Interviewer: The target is tRNA_anti-like, from Bacteroidota; the sequence may be one domain of it.
Target sequence: MERRIKYGRTLVLLLIAGLLLYRYFYSGAETPFRAHTTSIPVSAADLIRLSDKNEALFNQEYLYKVLSVRGIIRNVKKNRNGVIVLLEGQHTLSEVVSCSLDTLYTPHPELQPGDSCIIRGNCAGRLRDIILLQCIVEK
Starting binder sequence: DDQVIDYIFSNAKDALKKNKNKKERKKIIKKAPKILFHYLKQNGKFSPEAFQKFPFFYFKLYYFSQ
The structures are modelled, and every effect on binding comes from computation, not from an experiment.

Interviewer: The first trial makes two swaps on helix 2, H38Y and K41I. Would the variant outcompete the working design for the target?

Designer: Plausibly yes; H38Y with K41I is predicted to bind better, so both are carried forward. His38 has only slight contact with the target's Tyr64 and Leu133. Tyr38 rests against both, and against Asn122 and Ala124. Ile41 trades Lys41's loose contacts for a firmer one with the target's Tyr26. My inference is that the larger aromatic ring suits this partly greasy patch, though the trial doesn't separate the two swaps.

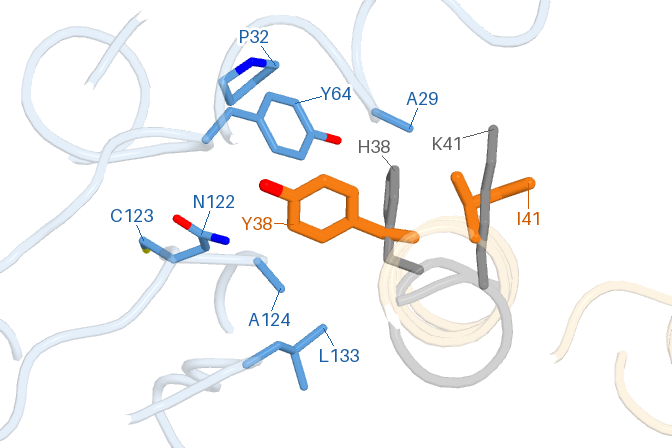
H38Y and K41I, with the old side chains in gray, the new ones in orange and target residues including Tyr64, Asn122, Ala124 and Leu133 in blue. Each close-up shows one of several predicted models, with close polar atoms joined by dashes; the text follows the consensus of the predictions, so the two can differ.

Interviewer: Next, Q3S and N11F, both on helix 1. Keep, cut, or indifferent?

Designer: Cut; Q3S with N11F is predicted to bind far worse. Gln3 hydrogen-bonds to the target's Asn79 and to the backbone of Lys77, and Ser3 keeps only a faint touch on Asn81. Asn11 hydrogen-bonds to Asp129 and to the backbone of Arg128 and Asp129. Phe11 can't replace those bonds and sits against Ile131 instead, while the whole binder shifts. Probably the lost polar contacts matter, but the shared blame can't be divided.

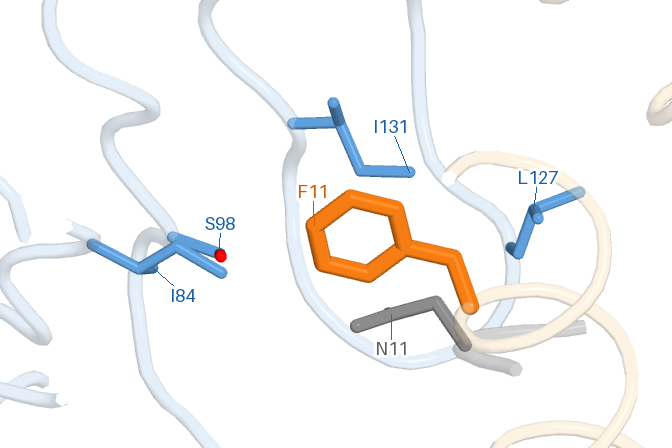
N11F, with the old binder laid onto the new pose, near the target's Leu127 and Ile131.

Interviewer: The next trial pairs A12M on helix 1 with I35F on helix 2. True or false: it would impair recognition of the target?

Designer: True; with A12M and I35F, recognition is predicted to be badly impaired. The contacts don't show why. Ile35 sits against the target's Ala124, Gly125, Leu127 and Ile131, and Phe35 keeps all of those and adds Arg126. Met12 touches Leu127 as lightly as Ala12 did. Perhaps the added bulk is hard to accommodate, but that is a guess.

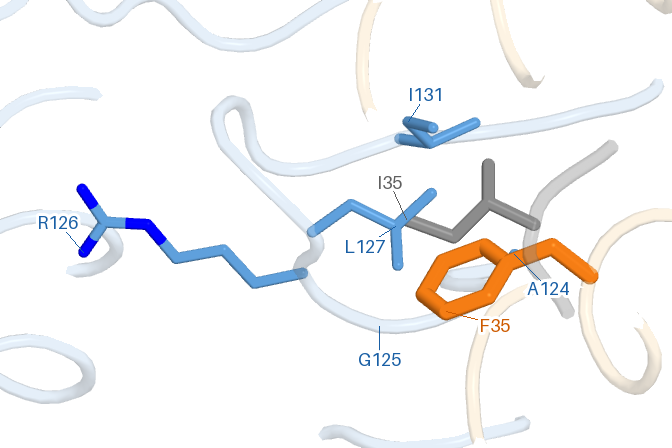
I35F beside the target's Ala124, Gly125, Arg126, Leu127 and Ile131.

Interviewer: Now Q3F and A15V on helix 1, with F54L and P55S on helix 3. Would this variant outcompete the working design?

Designer: Plausibly it would; Q3F, A15V, F54L and P55S together are predicted to bind better, and all four are carried forward. Phe3 gives up Gln3's hydrogen bonds but lies against the target's Lys77, Lys78, Asn79, Gly82 and Ile84. That broader contact may be what helps. Val15 still touches Arg128 but loses Leu127, and positions 54 and 55 have no steady contact before or after. The gain belongs to the set, not to Phe3 alone.

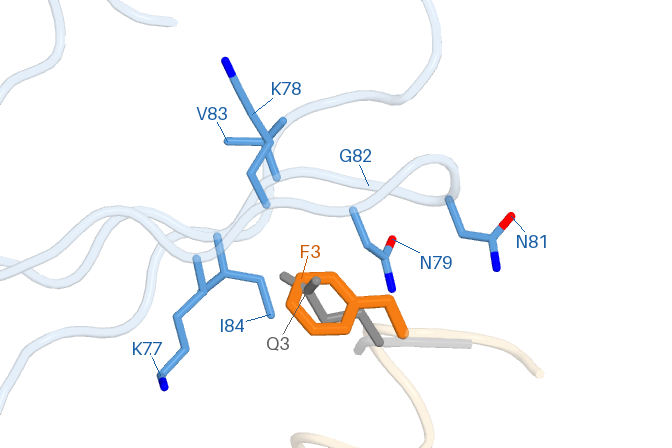
Q3F against the target's Lys77, Lys78, Asn79, Gly82 and Ile84.

Interviewer: Three swaps on helix 1 follow: F3Q, N11Y and D14E. What's your call: keep, cut, or indifferent?

Designer: Cut; F3Q, N11Y and D14E together are predicted to weaken binding greatly. Tyr11 still hydrogen-bonds to the target's Asp129, but not to the backbone of Arg128. Asp14 has a salt bridge with Arg128; Glu14 has the same charge yet loses it, touching Lys77 only lightly. Gln3 is left with Asn81. The binder shifts as well, so I suspect the larger side chains at 11 and 14 don't fit the old arrangement.

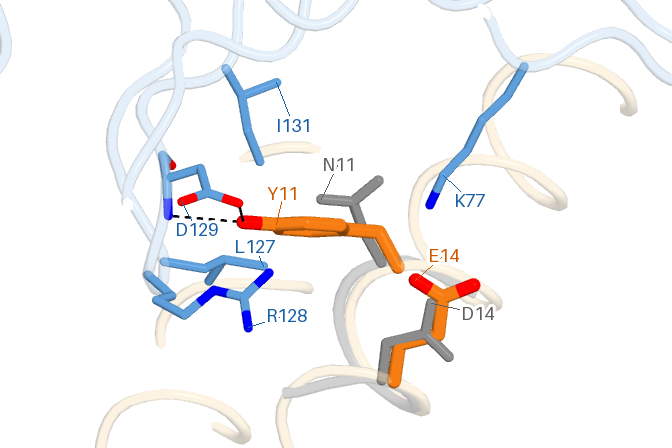
N11Y and D14E, with the old binder laid onto the new pose, near the target's Leu127, Arg128 and Asp129.

Interviewer: This trial combines F3D on helix 1, A32V and I35K on helix 2, and F46I in a loop. Would it impair recognition of the target?

Designer: Yes, F3D, A32V, I35K and F46I are predicted to impair it severely. Asp3 keeps Asn79, with a hydrogen bond, but loses the target's Lys77, Lys78, Gly82 and Ile84. Lys35 bonds to the backbone of Arg126 but no longer touches Ile131. Val32 still meets Leu127, and Ile46 moves from Tyr22 to Tyr26. A likely reason is charge replacing greasy contact at 3 and 35, though four swaps share the result.

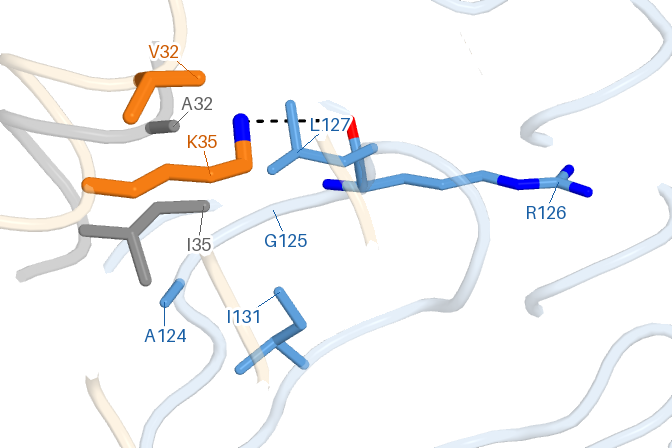
I35K and A32V near the target's Ala124, Arg126, Leu127 and Ile131.

Interviewer: Next come F3I and I8L on helix 1, with K31Q and N43I on helix 2. Would the variant outcompete the working design?

Designer: Plausibly not; with F3I, I8L, K31Q and N43I the two look evenly matched in the prediction, and the working design stands. Ile3 touches the same target residues as Phe3, and Leu8 settles against Ile131. Gln31 loses Lys31's salt bridge with Glu55 and its bond to the backbone of Arg126, gaining only Leu127. Ile43 loses a hydrogen bond to Gln134. Gains and losses may cancel.

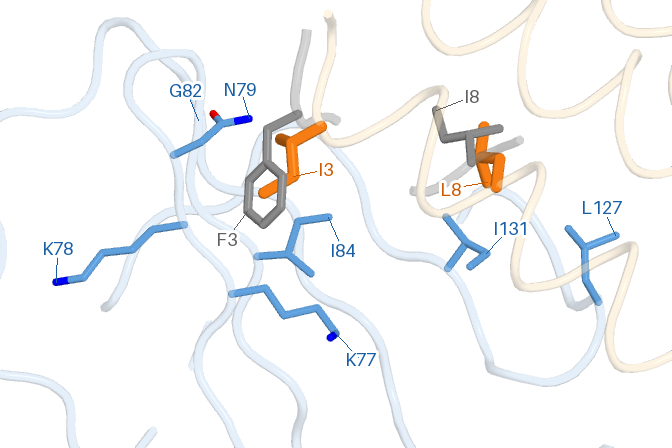
F3I and I8L near the target's Lys77, Asn79, Ile84 and Ile131.

Interviewer: Now Y7N and D14A on helix 1, plus K34E and F37L on helix 2. Keep, cut, or indifferent?

Designer: Indifferent; binding is predicted to stay flat with Y7N, D14A, K34E and F37L, so none is carried forward. Tyr7 touches the target's Lys77, Ile84 and Ser98 and hydrogen-bonds to Asp129. Asn7 keeps Ile84 and bonds to Ser98 instead. Ala14 loses the salt bridge with Arg128, Glu34 loses a faint touch on Tyr24, and Leu37 turns from Phe25 and Tyr26 to Ala17 and Leu20. Phe3 gains Asn81 and Val83, which may compensate.

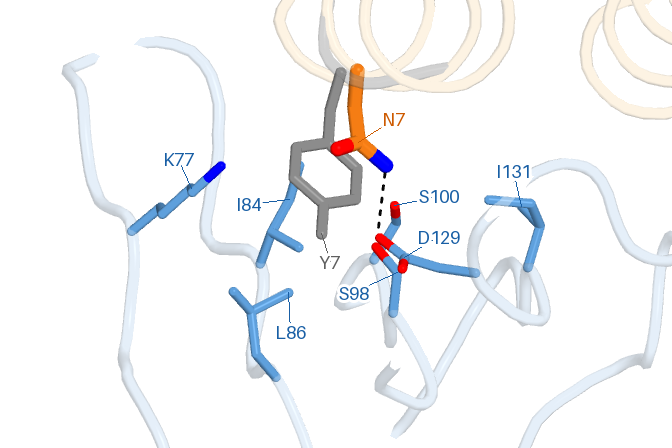
Y7N near the target's Lys77, Ile84, Ser98 and Asp129.

Interviewer: Consider Y7H and I8E on helix 1 with Y38L on helix 2. True or false: recognition would suffer?

Designer: True; Y7H, I8E and Y38L together are predicted to impair recognition heavily. Leu38 keeps the target's Tyr64 but loses Ala29, Asn122, Ala124 and Leu133, all touched by Tyr38. His7 keeps only Ile84, and Glu8 sits against greasy Ile131. The smaller, non-aromatic side chain at 38 probably costs contact, but a charge beside Ile131 could hurt too.

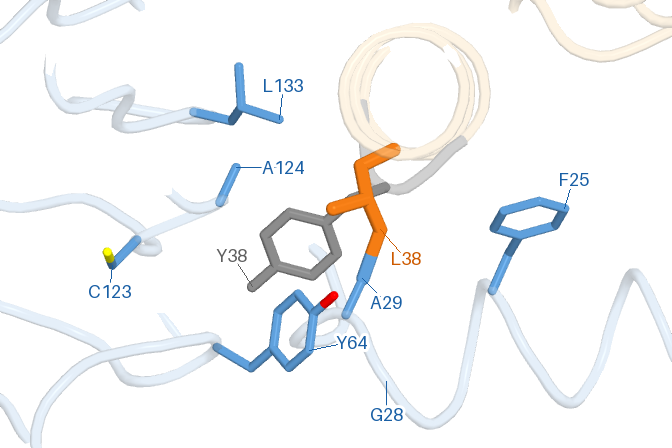
Y38L near the target's Ala29, Tyr64, Ala124 and Leu133.

Interviewer: The next trial has A12N on helix 1 and K34R and F37W on helix 2. Would it outcompete the working design?

Designer: Plausibly it would lose, and by a wide margin in the prediction, with A12N, K34R and F37W in place. Trp37 keeps the target's Phe25 but swaps Tyr26 for Leu21. Arg34 and Asn12 make only light contacts, much like the residues they replace. Elsewhere, Lys27 loses its salt bridge with Glu55. Trp's size may be awkward at 37, but these contacts don't settle the cause.

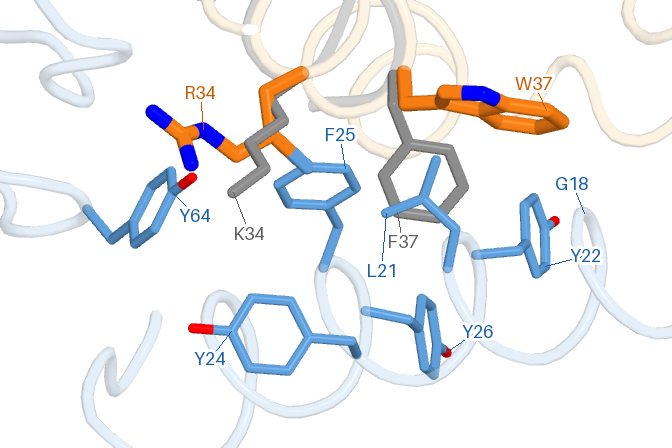
F37W and K34R near the target's Leu21, Tyr24, Phe25 and Tyr64.

Interviewer: Now D1E and K45E, both in loops, with A12V on helix 1. Keep, cut, or indifferent?

Designer: Cut; binding is predicted to worsen with D1E, A12V and K45E. Glu1 keeps the backbone hydrogen bond to the target's Asn81, and Val12 touches Leu127 as lightly as Ala12 does. Glu45 drops Lys45's faint contacts with Tyr22 and Tyr26. Those small changes don't really explain the loss.

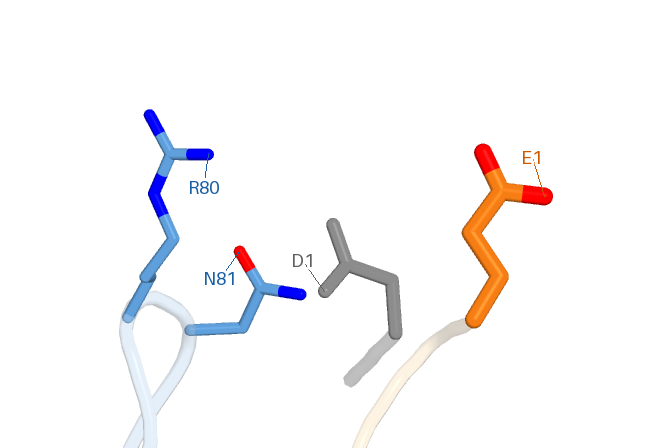
D1E near the target's Arg80 and Asn81.

Interviewer: Four swaps next: D1L and F46I in loops, F37I and Y39I on helix 2. Would they impair recognition of the target?

Designer: Yes, D1L, F37I, Y39I and F46I are predicted to impair it severely. Leu1 loses the backbone hydrogen bond to the target's Asn81, and Ile37 has no steady contact where Phe37 meets Phe25 and Tyr26. Ile39 still touches Leu133, while Ile46 trades Tyr22 for Phe25. The loss of two anchors at once may contribute, but no single swap can be blamed.

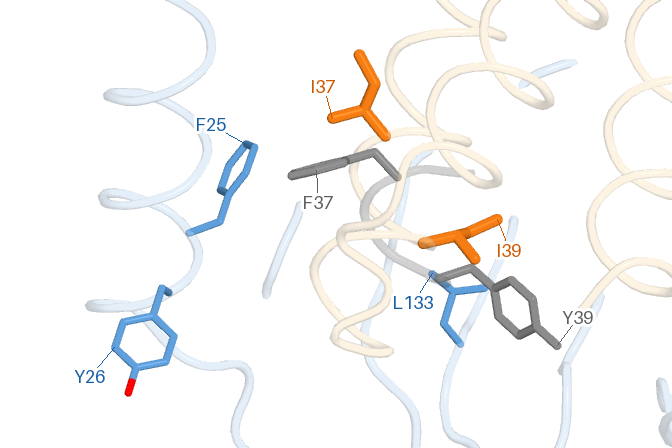
F37I and Y39I near the target's Phe25, Tyr26 and Leu133.

Interviewer: On helix 2, A32L and Q42G. Would this variant outcompete the working design?

Designer: Plausibly it would lose; A32L with Q42G is predicted to bind worse. Gly42 has no side chain to hold Gln42's place against the target's Gln134, so only a light touch remains. Leu32, though larger than Ala32, touches Leu127 less firmly. The missing side chain at 42 is a reasonable suspect, not a proven one.

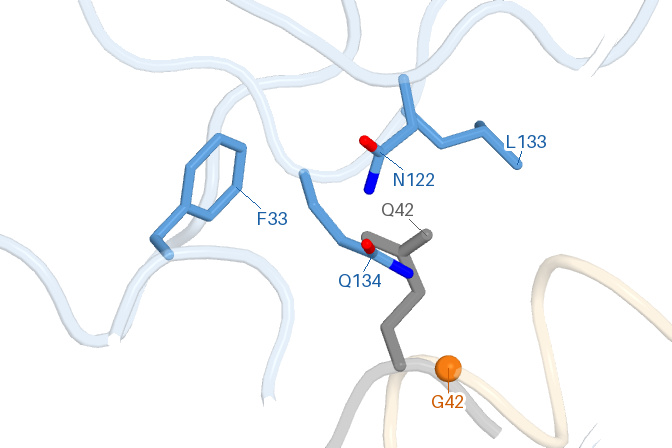
Q42G near the target's Asn122, Leu133 and Gln134.

Interviewer: V15L on helix 1 and F37I on helix 2. What's the call: keep, cut, or indifferent?

Designer: Indifferent; V15L with F37I is predicted to leave binding flat, and neither is carried forward. Leu15 moves from the target's Arg128 to Leu127, a greasy partner that may suit it. Ile37 again has no steady contact, so losing Phe37's hold on Phe25 and Tyr26 need not be costly in the prediction.

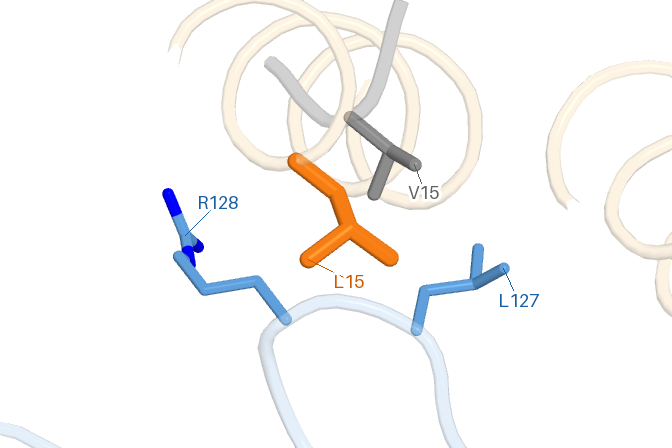
V15L near the target's Leu127 and Arg128.

Interviewer: This one takes F3Q and V15A on helix 1, Q42L on helix 2 and K45L in a loop. True or false: it would impair recognition?

Designer: Not true; with F3Q, V15A, Q42L and K45L, recognition is predicted to hold steady, and the working design stays as it is. Gln3 regains hydrogen bonds to the target's Asn79 and the backbone of Lys77 but loses Phe3's wider contact. Ala15 touches Leu127 as well as Arg128. Leu42 adds Leu133 to Gln134, and Leu45 has no steady contact. Polar bonds and greasy contact at position 3 may roughly balance here.

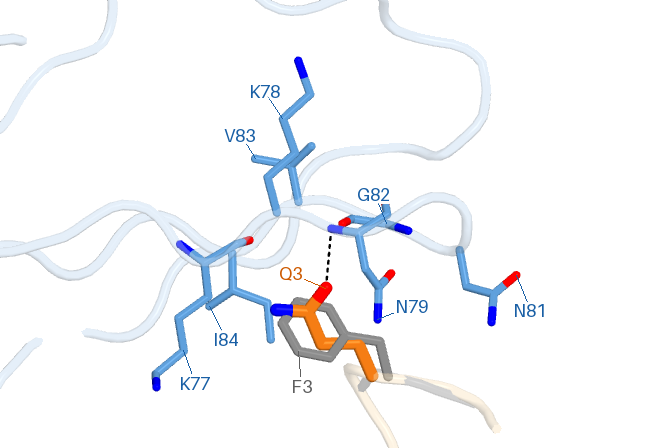
F3Q near the target's Lys77, Asn79, Gly82 and Ile84.

Interviewer: F3W, V4A and Y7E on helix 1, plus K45R in a loop. Would the variant outcompete the working design?

Designer: Plausibly not; F3W, V4A, Y7E and K45R together are predicted to bind worse. Trp3 keeps most of Phe3's contacts but loses the target's Lys78. Glu7 gains a salt bridge with Lys77, yet its negative charge sits close to Asp129, where Tyr7 has a hydrogen bond. That repulsion is a likely cost. Ala4 also loosens Val4's contact with Ser100, and Arg45 has no steady contact.

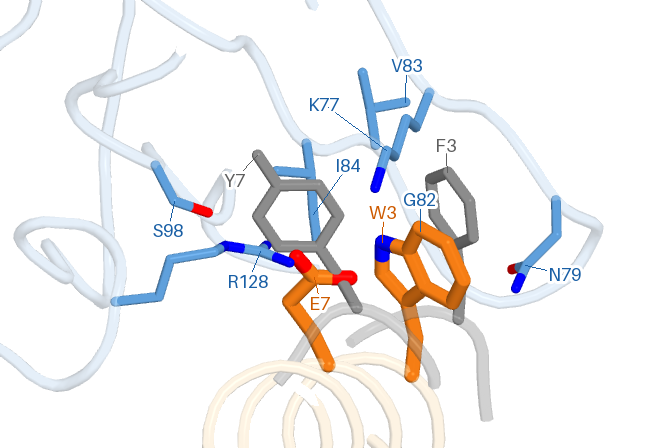
F3W and Y7E near the target's Lys77, Asn79, Gly82 and Ile84.

Interviewer: D1S and F46V in loops, I8V on helix 1. Keep, cut, or indifferent?

Designer: Indifferent; D1S, I8V and F46V are predicted to leave binding unchanged, so they are not carried forward. Ser1 keeps the backbone hydrogen bond to the target's Asn81. Val8 retains a light touch on Leu127 but not Ile131, and Val46 exchanges Tyr22 for Tyr26. All three replacements keep some contact, which may be why little changes.

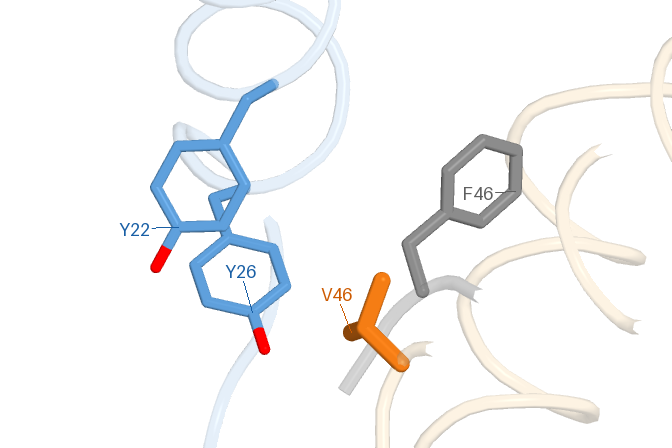
F46V near the target's Tyr22 and Tyr26.

Interviewer: P33V, F37G and Q42L, all on helix 2. Would they impair recognition of the target?

Designer: No, with P33V, F37G and Q42L recognition is predicted to improve, and all three are carried forward. Leu42 touches the target's Asn122 and Leu133 as well as Gln134, where Gln42 meets only Gln134. Gly37 gives up Phe25 and Tyr26, and position 33 has no steady contact either way. Leu42's greasy contact with Leu133 is the likeliest help, but Q42L made no difference in its earlier combination, so the credit stays shared.

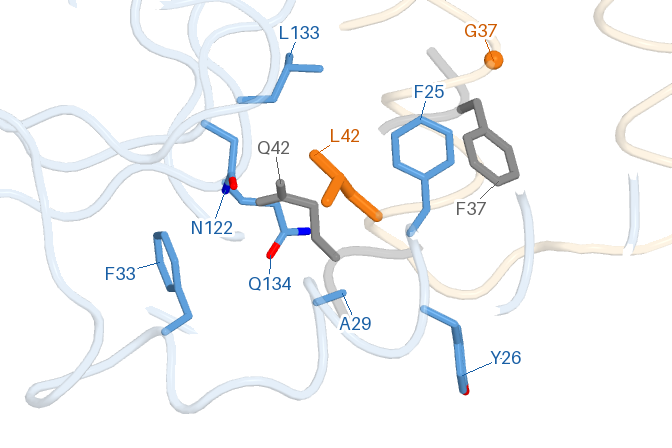
Q42L and F37G near the target's Phe25, Tyr26, Asn122, Leu133 and Gln134.

Interviewer: Which design comes out best overall?

Designer: The one just made, with P33V, F37G and Q42L added to the earlier gains. It is predicted to bind far better than the starting design.
Final binder sequence: DDFVIDYIFSNAKDVLKKNKNKKERKKIIKKAVKILGYYLILNGKFSPEAFQKLSFFYFKLYYFSQ

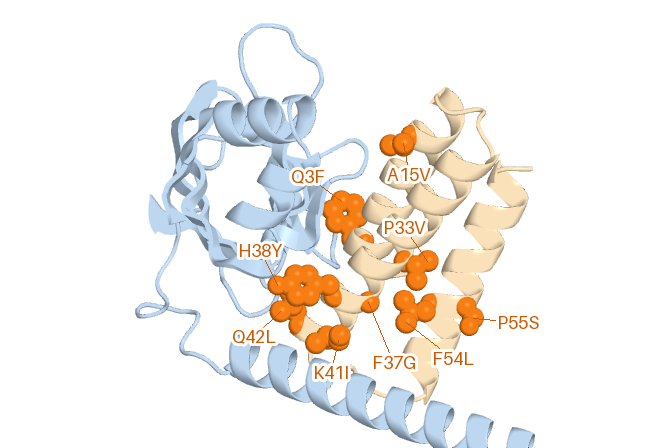
The whole final complex, with the target in pale blue, the binder in pale orange and the side chains that differ from the start as orange spheres.

Interviewer: So what does this target want from a binder?

Designer: The predictions favor two helices with different jobs. On helix 1, position 3 favors a side chain that covers the target's Lys77, Asn79 and Ile84: Phe or Ile serves, and Gln can hold level, while Asp appears only in a much weaker combination. Tyr7 suits the mixed patch of Lys77, Ile84, Ser98 and Asp129; Asn is tolerated, but a negative charge there looks risky. Asn11 is worth keeping for its hydrogen bonds around Arg128 and Asp129, since both aromatic replacements come with a shifted pose and a large predicted loss. Asp14 pairs with Arg128, yet Ala holds level in one combination, so that salt bridge may not be essential.

On helix 2, the predictions favor Ile35 against Ala124, Leu127 and Ile131, Tyr38 against Tyr64, Asn122 and Ala124, and Leu42 against Leu133. Small Ala at 12 and 32 looks safest, as every larger swap there sits in a losing set. Position 37 needs no contact at all, and Trp is best avoided there.

Most of these swaps were tried together, so treat each lesson as a lean, not a rule. The broad pattern is greasy or aromatic side chains over the greasy patches, polar ones kept at Arg128 and Asp129, and caution with added bulk or misplaced charge.